The target is a Mov34/MPN/PAD-1 family protein from Gammaproteobacteria.

Target sequence: IGKHILLTMNRIWISEELVDTIITEIVSYAPLETGGAFFGYQAENNDIVITHLISSGPKAKHKKFSFEPDQEYQLSQMEIIYYENEGRLSYLGDWHSHPVSSP

Starting nanobody, numbered sequentially: QVQLQESGGGLVQAGDSLRLSCAASGRTFSIFAVGWFRQAPGKEREFVAGIEWIGGSTHYADFVKGRFTISRDNVKNTVYLQMNSLKPEDTAVYYCAAQVFRSSSYSESEFDYWGQGTQVTVSS

Predicted complex (target, then binder):
Amino acid sequence: IGKHILLTMNRIWISEELVDTIITEIVSYAPLETGGAFFGYQAENNDIVITHLISSGPKAKHKKFSFEPDQEYQLSQMEIIYYENEGRLSYLGDWHSHPVSSP
Amino acid sequence: QVQLQESGGGLVQAGDSLRLSCAASGRTFSIFAVGWFRQAPGKEREFVAGIEWIGGSTHYADFVKGRFTISRDNVKNTVYLQMNSLKPEDTAVYYCAAQVFRSSSYSESEFDYWGQGTQVTVSS
Repeated sequence: IGKHILLTMNRIWISEELVDTIITEIVSYAPLETGGAFFGYQAENNDIVITHLISSGPKAKHKKFSFEPDQEYQLSQMEIIYYENEGRLSYLGDWHSHPVSSP
Repeated sequence: QVQLQESGGGLVQAGDSLRLSCAASGRTFSIFAVGWFRQAPGKEREFVAGIEWIGGSTHYADFVKGRFTISRDNVKNTVYLQMNSLKPEDTAVYYCAAQVFRSSSYSESEFDYWGQGTQVTVSS
């Protein structure tokens, strides 16, 4: 049998403080959607380490069934974090909430 | 913002291999994923393969799975498409494209920046 069980799982590391920030934002915007971007790095063992959250931004559009981030704001924040950390951090993805089920 | 340059295309014979490169420059810290698309004359551009910039998760169109391999070198900001067992129907212009900000799909409309394309011609 030519099977391989490759348990190469990317564990994701995020501090309790950052999780609390996300939860607080979800609660404060409910029933409207909100979101943000993850920034950080991949460790040598392939784990993902989230070191920064980038907020939705001042021009974000928060609606009951949609969310549009302020992309210019988010890009400017990514650039600042990138250079402050000597290019060792990058965009990891984003999150957004669905506090009310879509039709 | 993000600039992409493909290279490595050319004329090869059926059964040959070819490796395409896609070099990214500019605000590469914002890249979420890179994909390869191709367009044969008279046909619509179609997805070939994609890779997430971090984590390295790969996705392949059904028609090329098993013959092509996508990979990345984030130190060089370069994505590769290794194409093996080439067939005449693989003849097309190959484009790389970058997604800045996560998308739920590899559809063409979800890619923000595009390269100029590189011609791959496979003769029988």

All structures and binding effects here are predicted by computation, not measured in a laboratory.

## Trial 1

How does the nanobody fare with F29Y in CDR1? The calculation disfavors it. F29 rests against the target's helical M78, E79 and Y82 and forms a backbone-to-backbone hydrogen bond with target Y91. The variant cannot be placed reliably, so the added hydroxyl's effect goes unexplained. The starting design remains the reference, the best so far.

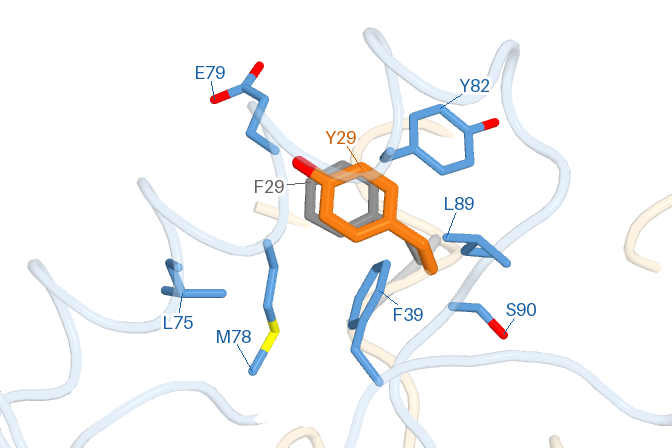
F29Y overlaid on the earlier pose near target M78, E79 and Y82, with the old side chain gray, the new orange and target residues blue. These views use one predicted model apiece and draw its polar contacts as dashes; the discussion ignores those that don't recur across predictions.

## Trial 2

What about F29P+S30D+I31V+I54V? This set is strongly disfavored, and its binding mode is uncertain. Proline removes the ring and backbone NH at 29, while valine shortens the CDR2 side chain that meets target L92. Either could matter, but neither is tested alone. Binder S30 and I31 only graze the target in the reference.

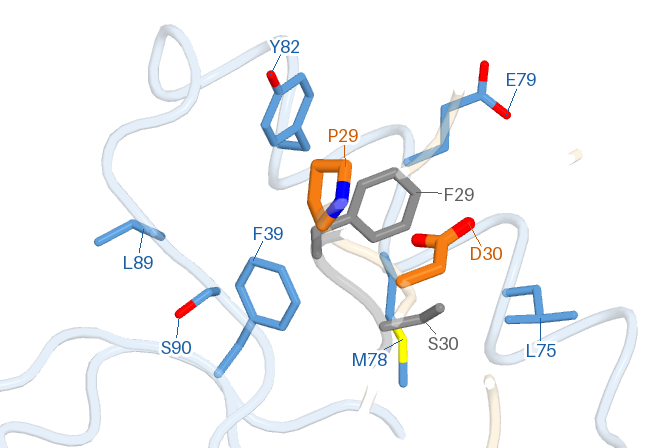
F29P and S30D near target M78, E79 and Y82.

## Trial 3

Does F29Y+S30T+I31E+F32V improve CDR1? The calculation disfavors it and finds no dependable placement. F32 covers the target strand at Y91, L92 and G93, and valine would offer less surface there. However, F29Y is already disfavored alone, so the other mutations cannot be judged.

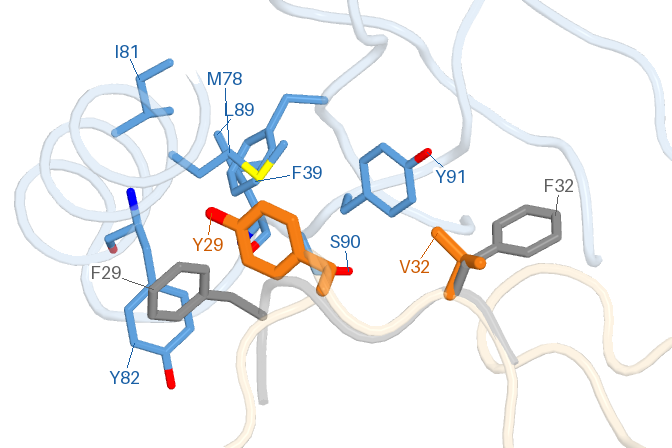
F29Y and F32V overlaid on the earlier pose near target M78, Y82 and Y91.

## Trial 4

What does G55D do in CDR2? The calculation is essentially indifferent. Glycine brushes target Q42 and I48, and aspartate adds only a glancing touch on N10. The carboxylate appears to fit without finding a partner, and it is not kept.

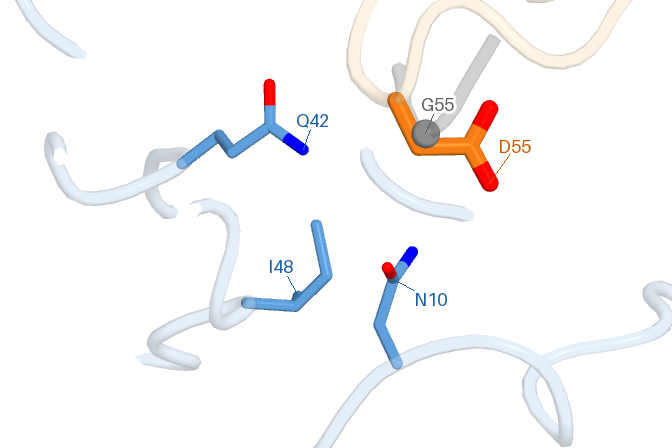
G55D beside target N10, Q42 and I48.

## Trial 5

How does F29L+S30R+I31P+F32N fare? It is heavily disfavored, with no trustworthy model of the complex. CDR1 gives up the rings that meet the target's helix and strand, and proline restricts its backbone. Lost nonpolar contact is a plausible cause, though the mutations cannot be separated.

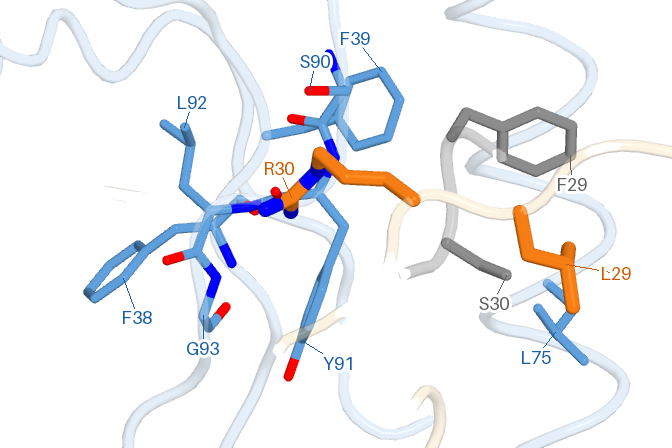
F29L and S30R overlaid on the earlier pose near target L75, Y91 and L92.

## Trial 6

What follows from reversing a CDR3 charge with R102E? The calculation favors it, making it the new reference. Arginine contributes a backbone hydrogen bond to target Y91. Glutamate keeps this, lies against G93 and hydrogen-bonds to the backbone of D94. The closer fit along the strand seems to outweigh any repulsion from D94's negative side chain.

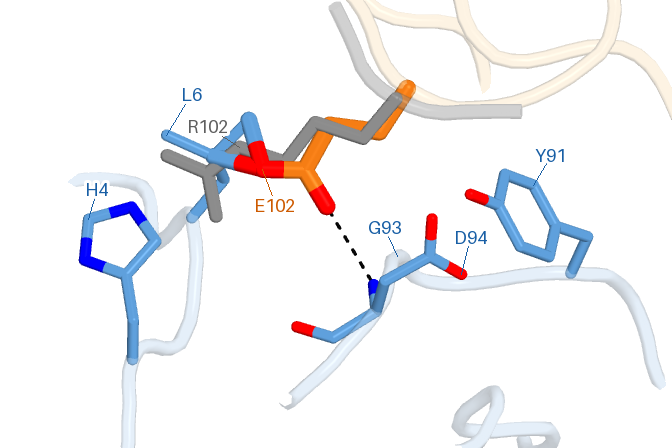
R102E beside target Y91, G93 and D94.

## Trial 7

Does E52Q in CDR2 matter? It is favored and joins the reference. Glutamate has no persistent target contact, and glutamine just reaches target L92. A neutral amide may be easier to accommodate near a leucine than a charge is, but so faint a contact explains little.

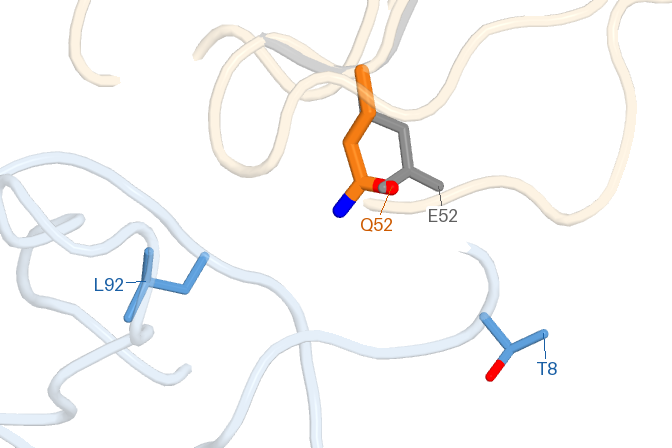
E52Q near target T8 and L92.

## Trial 8

How does E102S compare? The calculation disfavors serine, so E102 stays. Serine preserves the backbone bond to target Y91 and hydrogen-bonds to D94 without charge repulsion. It nevertheless loses the contact with G93 and the bond to D94's backbone, suggesting that glutamate's reach matters more than relieving that repulsion.

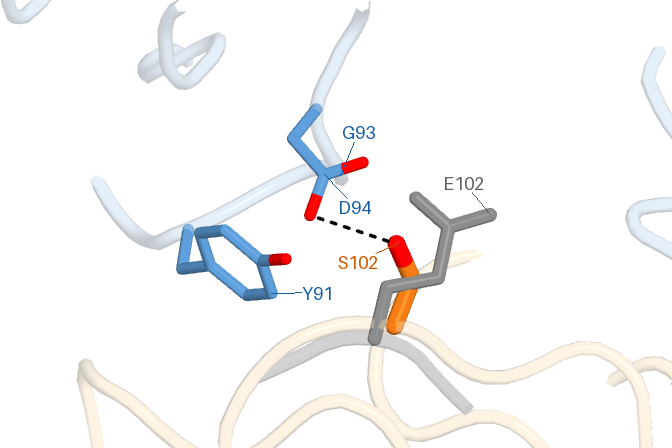
E102S beside target Y91, G93 and D94.

## Trial 9

What comes of T28I+F29Y+F32Y+G55V? The combination is favored by the calculation, and all four mutations enter the reference. I28 settles against target Y82, which threonine only skims. Y29 retains phenylalanine's helix contacts and backbone bonds to target S90 and Y91. Y32 covers L92 as well as Y91 and G93, while V55 meets I48 and makes a backbone hydrogen bond to Q42.

Broader nonpolar contact may explain the gain, but no single mutation can take credit. F29Y, disfavored alone in trial 1, is at least tolerated in this setting.

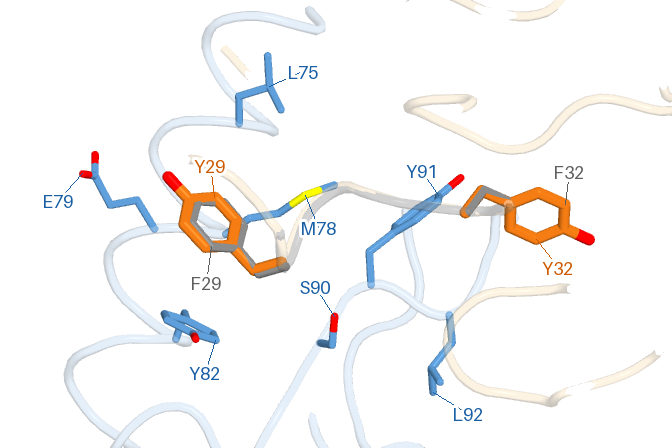
F29Y and F32Y near target M78, Y82, Y91 and L92.

## Trial 10

What happens with Y29R? The calculation strongly disfavors it and cannot settle on a placement. Arginine could in principle pair with target E79, but it replaces a ring that also lies against M78 and Y82. A flexible, charged chain probably suits that surface poorly.

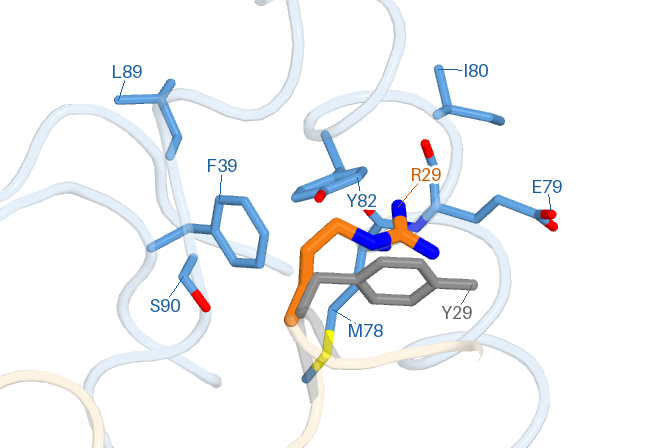
Y29R overlaid on the earlier pose near target M78, E79 and Y82.

## Trial 11

Does R27K in CDR1 make a difference? The calculation neither favors nor disfavors it, and R27 stays. Arginine forms a salt bridge with target E79 in the starting design, but in the reference it merely brushes L75. Lysine makes no lasting contact, so there is apparently little to lose.

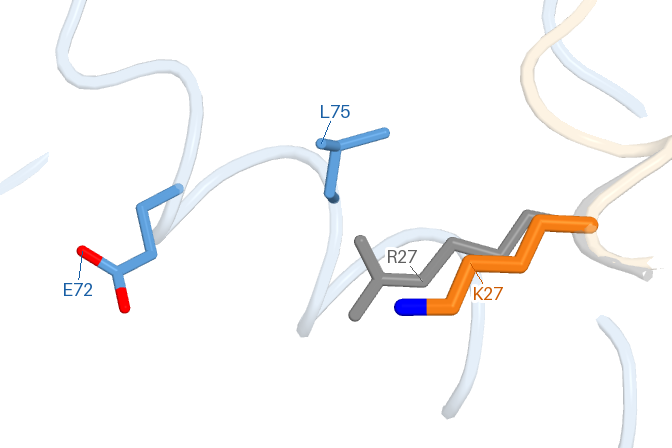
R27K near target E72 and L75.

## Trial 12

How does Y29D fare? It is sharply disfavored, leaving the binder's position unresolved. Aspartate lacks the broad face that tyrosine presents to target M78 and Y82. It would also bring negative charge near E79, which may compound the loss.

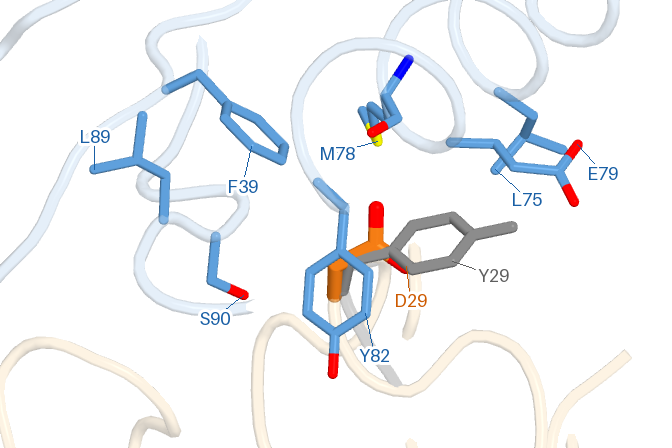
Y29D overlaid on the earlier pose near target M78, E79 and Y82.

## Trial 13

And the neutral substitution Y29N? The calculation strongly disfavors this too, again without a reliable complex. Charge alone therefore cannot account for the results at 29. Arginine, aspartate and asparagine all lack the ring that covers the target helix, which is the likelier common cause.

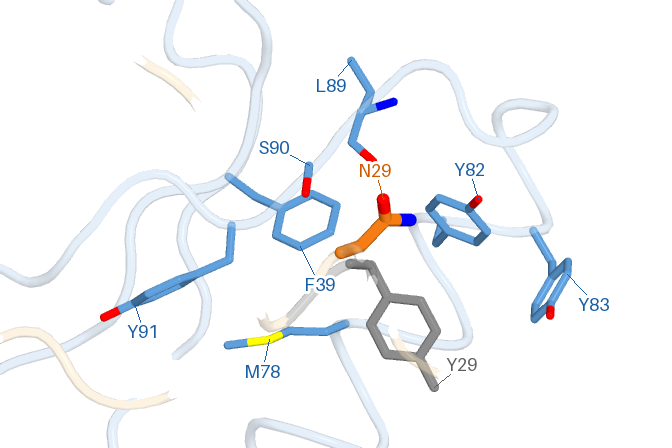
Y29N overlaid on the earlier pose near target M78, Y82 and Y91.

## Trial 14

What does I28T+Y29F+V55G+E102P do? It is heavily disfavored, and no dependable arrangement emerges. Three mutations restore starting residues, giving up the side chains that meet target Y82 from position 28 and I48 from position 55. Proline removes both glutamate's side chain and its backbone NH, so it could disrupt bonding along Y91 to D94. Its share of the loss is unknown.

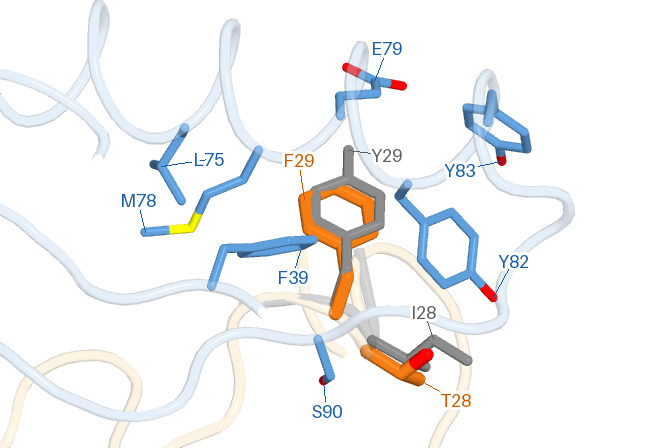
Y29F and I28T near target M78, E79 and Y82.

## Trial 15

Is I28L an even exchange? The calculation disfavors it. Isoleucine sits against target Y82, whereas leucine loses that contact and only grazes S90. In CDR3, binder F101 also loses its contact with target Y91. Since the side chains are equal in size, branching seems to matter, perhaps by influencing how the binder sits.

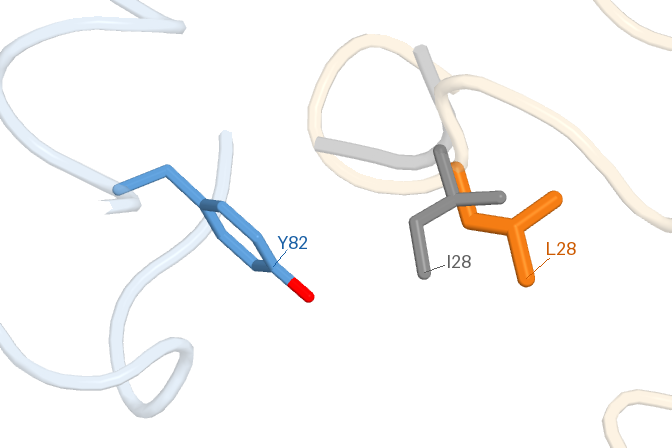
I28L beside target Y82.

## Trial 16

What is the effect of Y29F+S30A+Q52E+E102D? The set is disfavored by the calculation. F29 keeps tyrosine's contacts, A30 touches the target as lightly as serine does, and neither residue at 52 makes steady contact. The shorter D102 keeps the backbone bond to target Y91 but loses G93 and D94. That loss may contribute, as may undoing the favored E52Q.

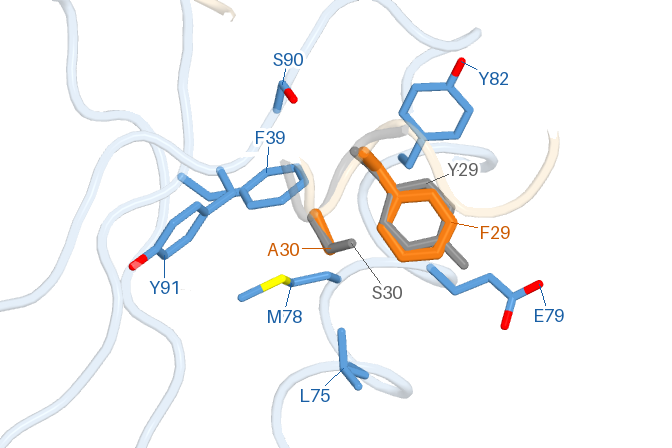
Y29F and S30A near target L75, M78, Y82 and Y91.

## Trial 17

How does I54N fare in CDR2? The calculation strongly disfavors it. Isoleucine rests on target S90 and L92, while asparagine instead hydrogen-bonds to S90 and the backbone of Y91. Binder Y29 also loses its backbone bond to S90. The new polar bonds apparently cannot make up for the lost packing and the disturbance to CDR1.

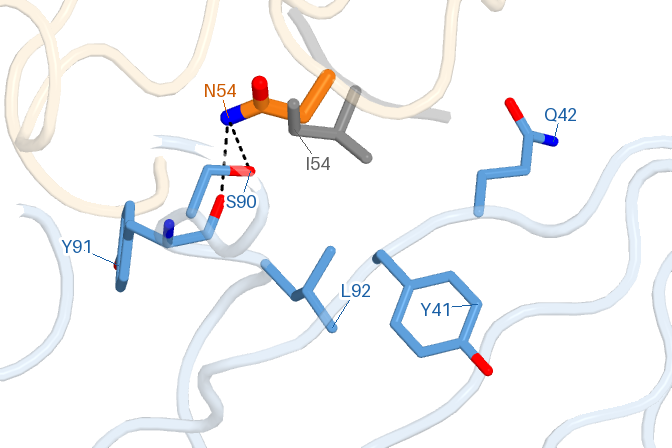
I54N beside target S90, Y91 and L92.

## What the target wants

The best design comes from trial 9 and carries T28I+F29Y+F32Y+E52Q+G55V+R102E. The calculation strongly favors it over the start and models its interface with confidence.

Final sequence: QVQLQESGGGLVQAGDSLRLSCAASGRIYSIYAVGWFRQAPGKEREFVAGIQWIVGSTHYADFVKGRFTISRDNVKNTVYLQMNSLKPEDTAVYYCAAQVFESSSYSESEFDYWGQGTQVTVSS

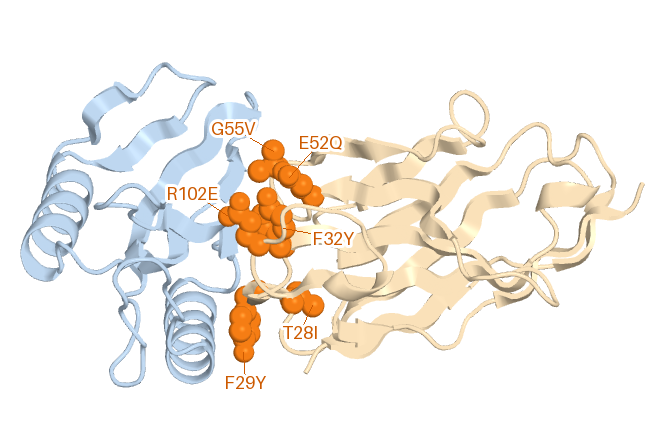
The final complex, with the target pale blue, the binder pale orange and side chains that differ from the start shown as orange spheres.

On the target helix, the predictions favor an aromatic residue at binder position 29 against M78, E79 and Y82, with isoleucine at 28 also meeting Y82. Binder F101, never varied, spans target Q71, Q74, L75, M78 and Y91.

Along the target's S90 to D94 stretch, they favor backbone hydrogen bonds from binder positions 29 and 102, nonpolar isoleucine at 54, and glutamate at 102, long enough to reach G93 and the D94 backbone. Neutral glutamine is preferred at 52. Binder Y32 on the strand and V55 against target I48 belong to the favored design, though neither is tested alone.

The predictions argue against charged or small polar residues at 29, leucine at 28, serine or arginine at 102, and trading the nonpolar contact at 54 for hydrogen bonds.